Target, the anti-sigma F factor of Oceanobacillus iheyensis: MKNEMSLAFASVSENEAFARVAVASFITQLDPTMDELTEIKTVVSEAVTNSIIHGYHNEPHHKVYIECVLQDDEIEITIRDEGVGIKDIDEAREPLYTSKPELERSGMGFTIIENFMDSVEVISAPEKGTSVYMTKQLSKSKTVYN

Starting design, a 91-residue minibinder: HPLVVKDGKLMLKVDMGGKELTVTFRFSTEAGLIAGLRAAAMVLAVALLEYKEEKYRKVGRKFRKKLLAAKTAEELKEIIEEMIEAIEEAN

The site has two parts. Binder strand 3 pairs through backbone hydrogen bonds with the target strand carrying Glu4, Ser6 and Ala8, while binder helix 1 lies against a largely nonpolar target helix face that includes Phe18, Val21, Ala22 and Phe26. All structures and binding effects described here are computed, not measured.

Each mutant is compared with its parent, the best design so far. Substitutions are always in the binder.

## Mutant 1

Glu20→Asp, Leu21→Trp and Val43→His affect both parts of the site. Glu20 pairs with target Ala8, Leu21 contacts target Met5 and Leu7, and Val43 rests against target Ala22, Ser25 and Phe26. Once these substitutions are introduced, the design is predicted to become a far weaker binder. No reliable complex emerges, possibly because the larger rings at 21 and 43 crowd the interface. The parent is kept.

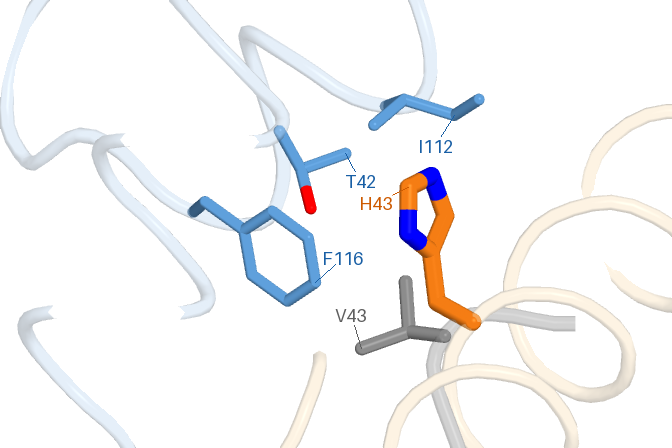
Val43→His near target Thr42, Ile112 and Phe116, with the parent overlaid on the mutant pose (old side chain gray, new orange, target residues blue). Dashes in these pictures mark polar contacts in a single prediction; the description keeps to bonds found in a majority of the models.

## Mutant 2

Glu20→Met and Thr22→Gln change residues paired with target Ala8 and Ser6, and Glu50→Tyr changes a helix residue touching target Ala17 and Val21. Predicted affinity decreases sharply relative to the parent, which is retained. The binder cannot be placed with confidence, so contacts do not identify the cause.

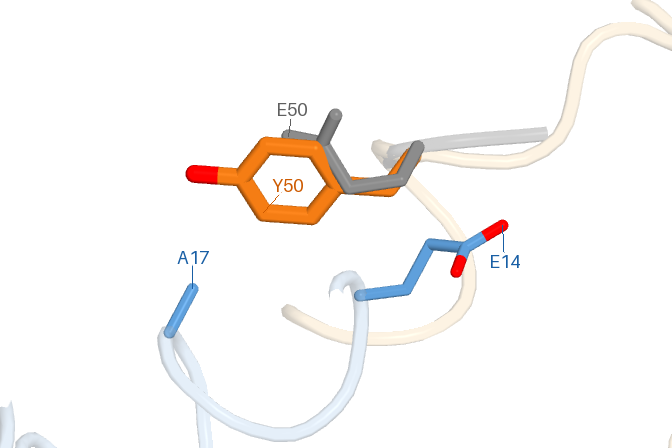
Glu50→Tyr with target Glu14 and Ala17, the parent overlaid on the mutant pose.

## Mutant 3

This mutant combines Val23→Lys, Arg26→Asp and Val43→Met. Both valines contact target Phe26, Val23 also meets target Met5, and the Arg26 backbone hydrogen-bonds to target Asn3. Per the model, the combination probably impairs recognition severely, and it is dropped. The binding geometry is uncertain, but burying a lysine charge among nonpolar side chains is a plausible cost.

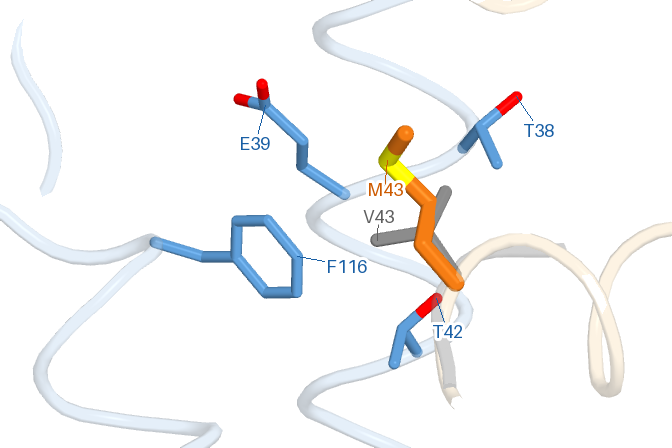
Val43→Met with target Thr38, Glu39, Thr42 and Phe116, the parent overlaid on the mutant pose.

## Mutant 4

Thr22→Gln and Arg26→Glu alter strand residues whose backbones bond to target Ser6 and Asn3, while Tyr51→Phe alters a loop residue lying on target Phe18. The predicted binding outlook is positive, and this mutant becomes the parent.

Those contacts persist, although Val23 loses target Phe26. Glu26 now also lies against target Lys2 and hydrogen-bonds to its backbone. An acidic residue probably suits this lysine's surroundings better than arginine, but its contribution is not isolated.

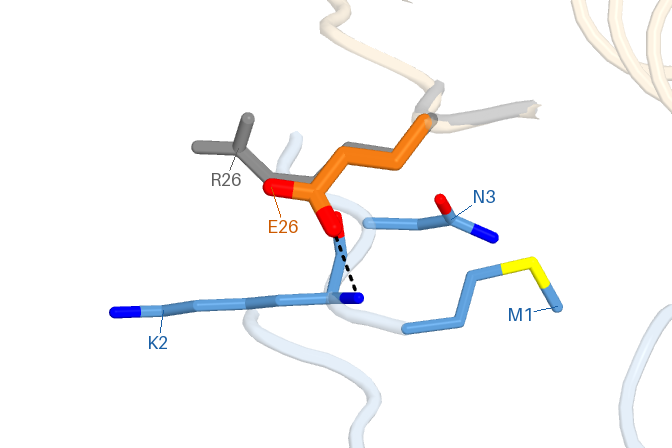
Arg26→Glu with target Met1, Lys2 and Asn3.

## Mutant 5

Gln22→Thr, Val23→Arg and Thr24→His span the middle of strand 3, where Gln22 and Thr24 pair with target Ser6 and Glu4, and Val23 touches target Met5. From what the model says, these changes likely diminish binding greatly, so the parent stays. No dependable pose results. As in mutant 3, a long, charged side chain at 23 may be incompatible with the nonpolar surface it faces.

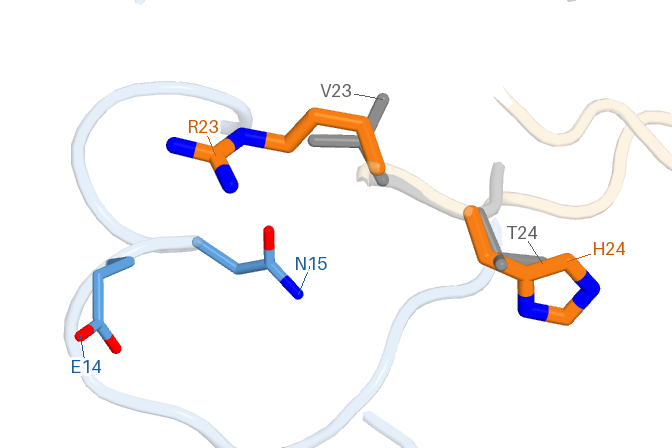
Val23→Arg and Thr24→His with target Glu14 and Asn15, the parent overlaid on the mutant pose.

## Mutant 6

The substitutions are Met16→Asn, Lys19→Ile and Val43→Phe. Met16, on strand 2, and Lys19 both contact target Phe18, Lys19 also reaches target Phe9 and Asn15, and Val43 sits on the target helix. The mutant is expected to fall far short of the parent in binding and is set aside.

Asn16 makes no stable contact, and Ile19 keeps only target Phe18. Phe43 meets target Met5 and Phe26 but not Ala22 or Ser25. Every larger residue tried at 43 accompanies a large predicted loss, suggesting limited room, though none is tested alone.

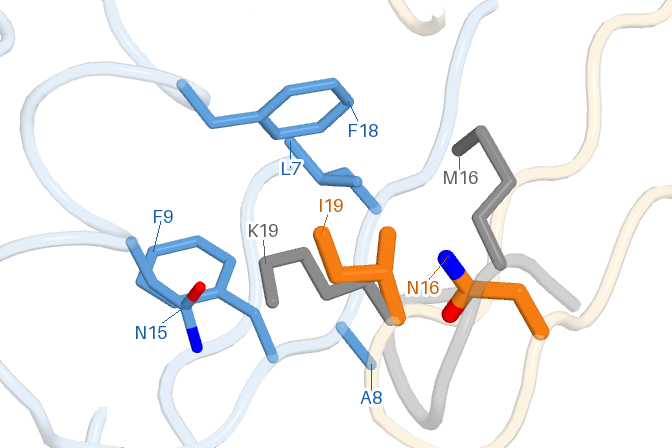
Lys19→Ile and Met16→Asn with target Phe9, Asn15, Phe18 and neighbours.

## Mutant 7

Gly32→Glu and Ala47→Val both lie in helix 1. Gly32 has no persistent target contact, and Ala47 touches target Phe18. With both introduced, the design is predicted to become a slightly tighter binder, and it is the new parent.

Glu32 reaches target Met1, and Val47 covers target Phe18, Val21 and Ala22, while contacts from Lys19 to target Phe9 and from Glu50 to target Ala17 lapse. Valine may fill the nonpolar surface better than alanine, but either substitution could supply the gain.

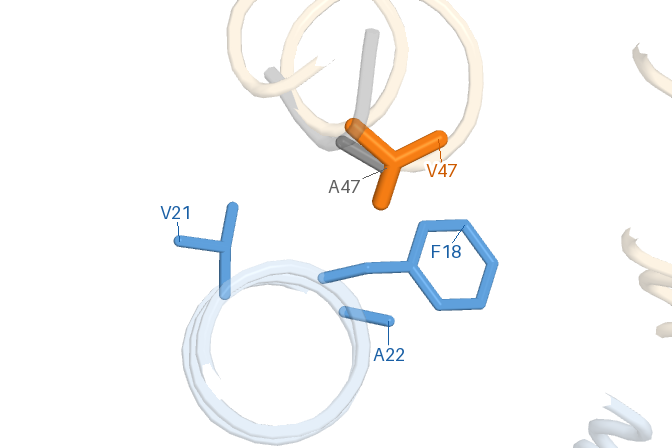
Ala47→Val with target Phe18, Val21 and Ala22.

## Mutant 8

Gln22→Ser shortens the residue paired with target Ser6, and Val46→Tyr enlarges a helix residue touching target Val21. Computed affinity is roughly maintained, and the parent is kept. Ser22 preserves the backbone bond, while Tyr46 only grazes target Val21 and Ser25, so its ring apparently adds little.

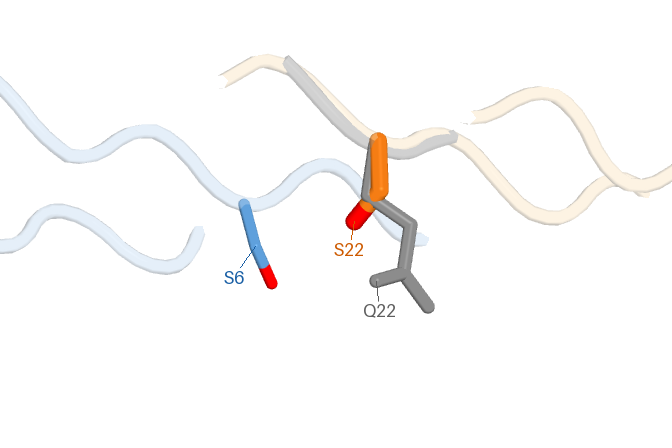
Gln22→Ser with target Ser6.

## Mutant 9

Lys19→His, Glu20→Trp and Gln22→Pro all fall in strand 3. Lys19 contacts target Asn15 and Phe18, and the other two pair with target Ala8 and Ser6. In the model, recognition is probably severely impaired, and the parent stands. The complex is poorly defined. Proline lacks the amide hydrogen used in strand pairing, making it a likely contributor.

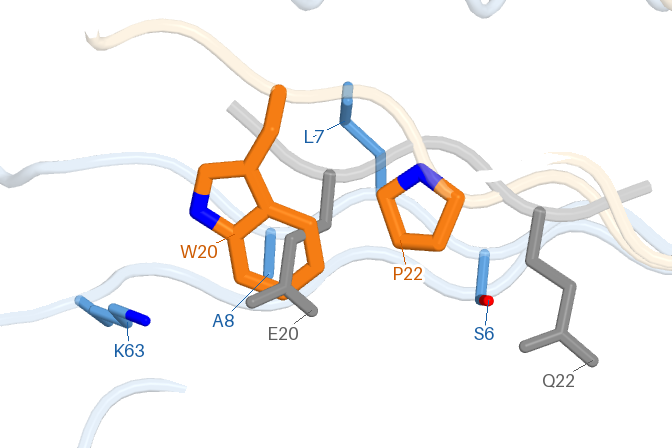
Gln22→Pro and Glu20→Trp with target Ser6, Leu7, Ala8 and Lys63.

## Mutant 10

Glu20→Leu and Thr24→Lys replace residues paired with target Ala8 and Glu4, and Glu32→Met replaces one touching target Met1. The predicted binding outlook is about neutral, and the substitutions are not retained.

The strand pairing and the contact with target Met1 survive, suggesting that they do not require the original side chains. Elsewhere, packing shifts, with gains at target Met1 and Gln29 and losses at target Met5, Phe18 and Val21.

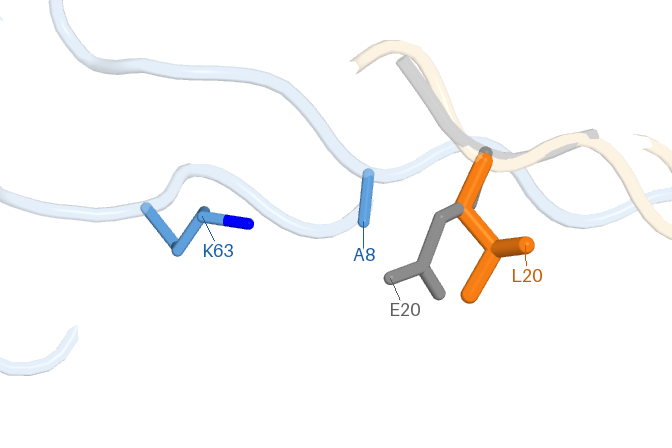
Glu20→Leu with target Ala8 and Lys63.

## Mutant 11

Glu20→Leu is combined with Phe25→Thr and Val46→Ser. Glu20 faces target Ala8, Phe25 contacts target Asn3, Phe26 and Gln29, and Val46 meets target Val21. The mutant is expected to roughly equal the parent in binding and does not replace it.

Leu20 keeps target Ala8, and Ser46 only brushes the target helix. Thr25 touches target Met1 and hydrogen-bonds to target Asn3, while Glu26 loses target Lys2. The ring at 25 appears dispensable, perhaps offset by new hydrogen bonds, including those from the binder helix backbone to target Ser25.

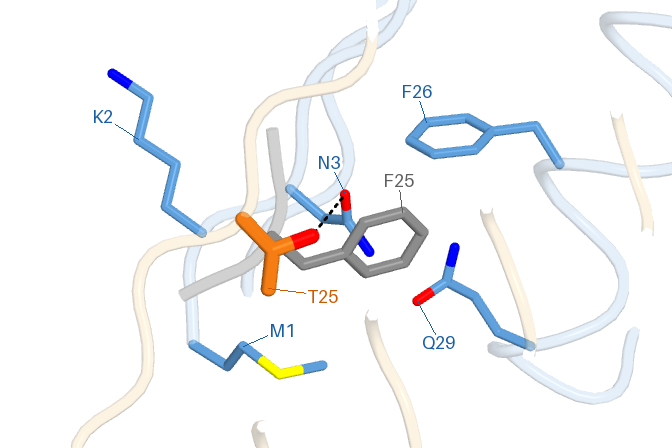
Phe25→Thr with target Met1, Lys2, Asn3, Phe26 and Gln29.

## Mutant 12

This mutant carries Leu21→Met, Phe25→Trp and Glu26→Tyr. Leu21 contacts target Met5 and Leu7, Phe25 contacts target Asn3, Phe26 and Gln29, and Glu26 bonds to target Lys2 and Asn3. The model indicates that the set likely diminishes binding, so the parent remains.

Met21 and Trp25 keep the same partners. Tyr26 still touches target Lys2 but lacks the hydrogen bond to its backbone, and Glu32 and Val46 lose target Met1 and Val21. Mutant 11 loses the same hydrogen bond without a net penalty, so that loss alone is an incomplete explanation.

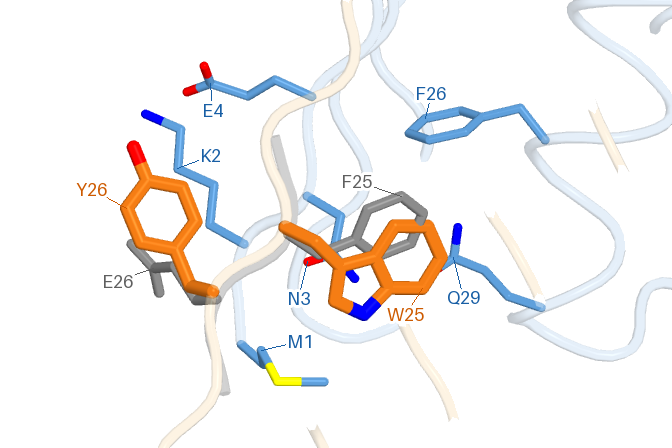
Phe25→Trp and Glu26→Tyr with target Met1 through Glu4, Phe26 and Gln29.

## Mutant 13

Met16→Trp, Thr24→Asn and Glu50→Phe change residues that contact target Phe18, Glu4 and Val21, respectively. Once they are introduced, the design is predicted to bind far more weakly, and the parent is kept.

Each new residue retains its partner. Elsewhere, Phe25 loses target Phe26 and Gln29, while Lys19 gains a salt bridge to target Glu14, among other shifts. The contacts do not explain so large a loss.

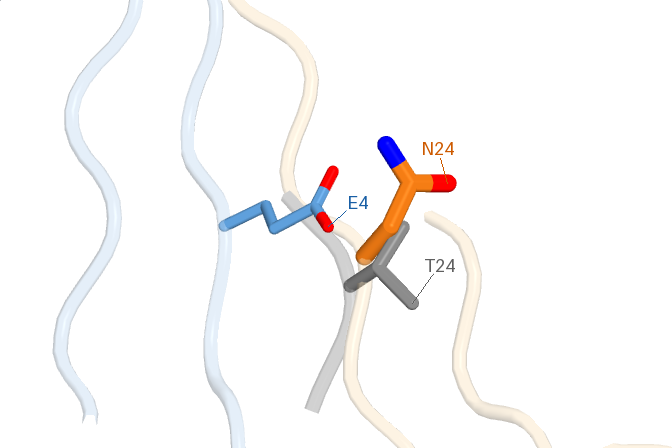
Thr24→Asn with target Glu4.

## Mutant 14

The substitutions are Lys19→Ile, Phe25→Asn and Ala39→Asp. Lys19 hydrogen-bonds to target Asn15 and touches target Phe18, Phe25 contacts target Asn3, Phe26 and Gln29, and Ala39, in helix 1, skims target Gln29. Predicted affinity increases slightly, and the mutant becomes the parent.

Ile19 keeps target Phe18, Asn25 keeps only target Asn3, and Asp39 remains marginal. Val46 gains target Ser25, but other contacts disappear, including the salt bridge from binder Lys52 to target Glu14. The gain has no clear structural explanation. Ile19 also occurs in mutant 6, which suggests that the loss there arises from Asn16 or Phe43.

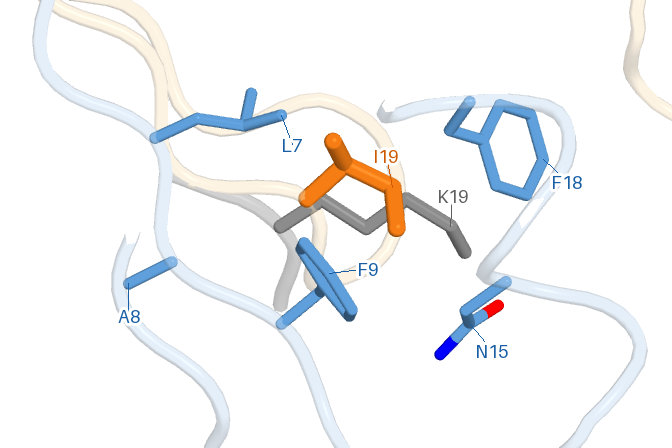
Lys19→Ile with target Phe9, Asn15, Phe18 and neighbours.

## Final design

Mutant 14 is the best design overall, with far better predicted binding than the start. It carries Lys19→Ile, Thr22→Gln, Phe25→Asn, Arg26→Glu, Gly32→Glu, Ala39→Asp, Ala47→Val and Tyr51→Phe. Its interface is modelled with confidence and includes a salt bridge from binder Glu20 to target Lys63.

Final sequence: HPLVVKDGKLMLKVDMGGIELQVTNEFSTEAELIAGLRDAAMVLAVVLLEFKEEKYRKVGRKFRKKLLAAKTAEELKEIIEEMIEAIEEAN

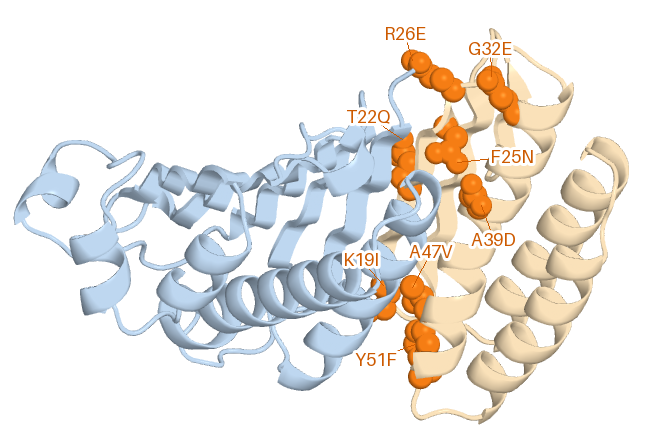
The final complex, with the target pale blue, the binder pale orange and side chains that differ from the start as orange spheres.

## What the target wants

The predictions favor a binder strand that pairs with target Ala8, Ser6 and Glu4 through positions 20, 22 and 24. These positions accept some side-chain variation, whereas the intervening Leu21 and Val23 are best kept nonpolar and moderate in size against target Met5, Leu7 and Phe26. Near the target's N-terminus, glutamate is favored at binder position 26, and a small polar residue suffices at 25.

On the binder helix, the predictions favor compact valines at 43 and 47, with Ile19 and Phe51 adding nonpolar cover for target Phe18. Because every mutant combines substitutions, single-position preferences remain inferences. With that limit, the predictions argue against positive charge at 23, proline at 22, larger residues at 43, tryptophan at 21, aromatic residues at 50, and asparagine or tryptophan at 16.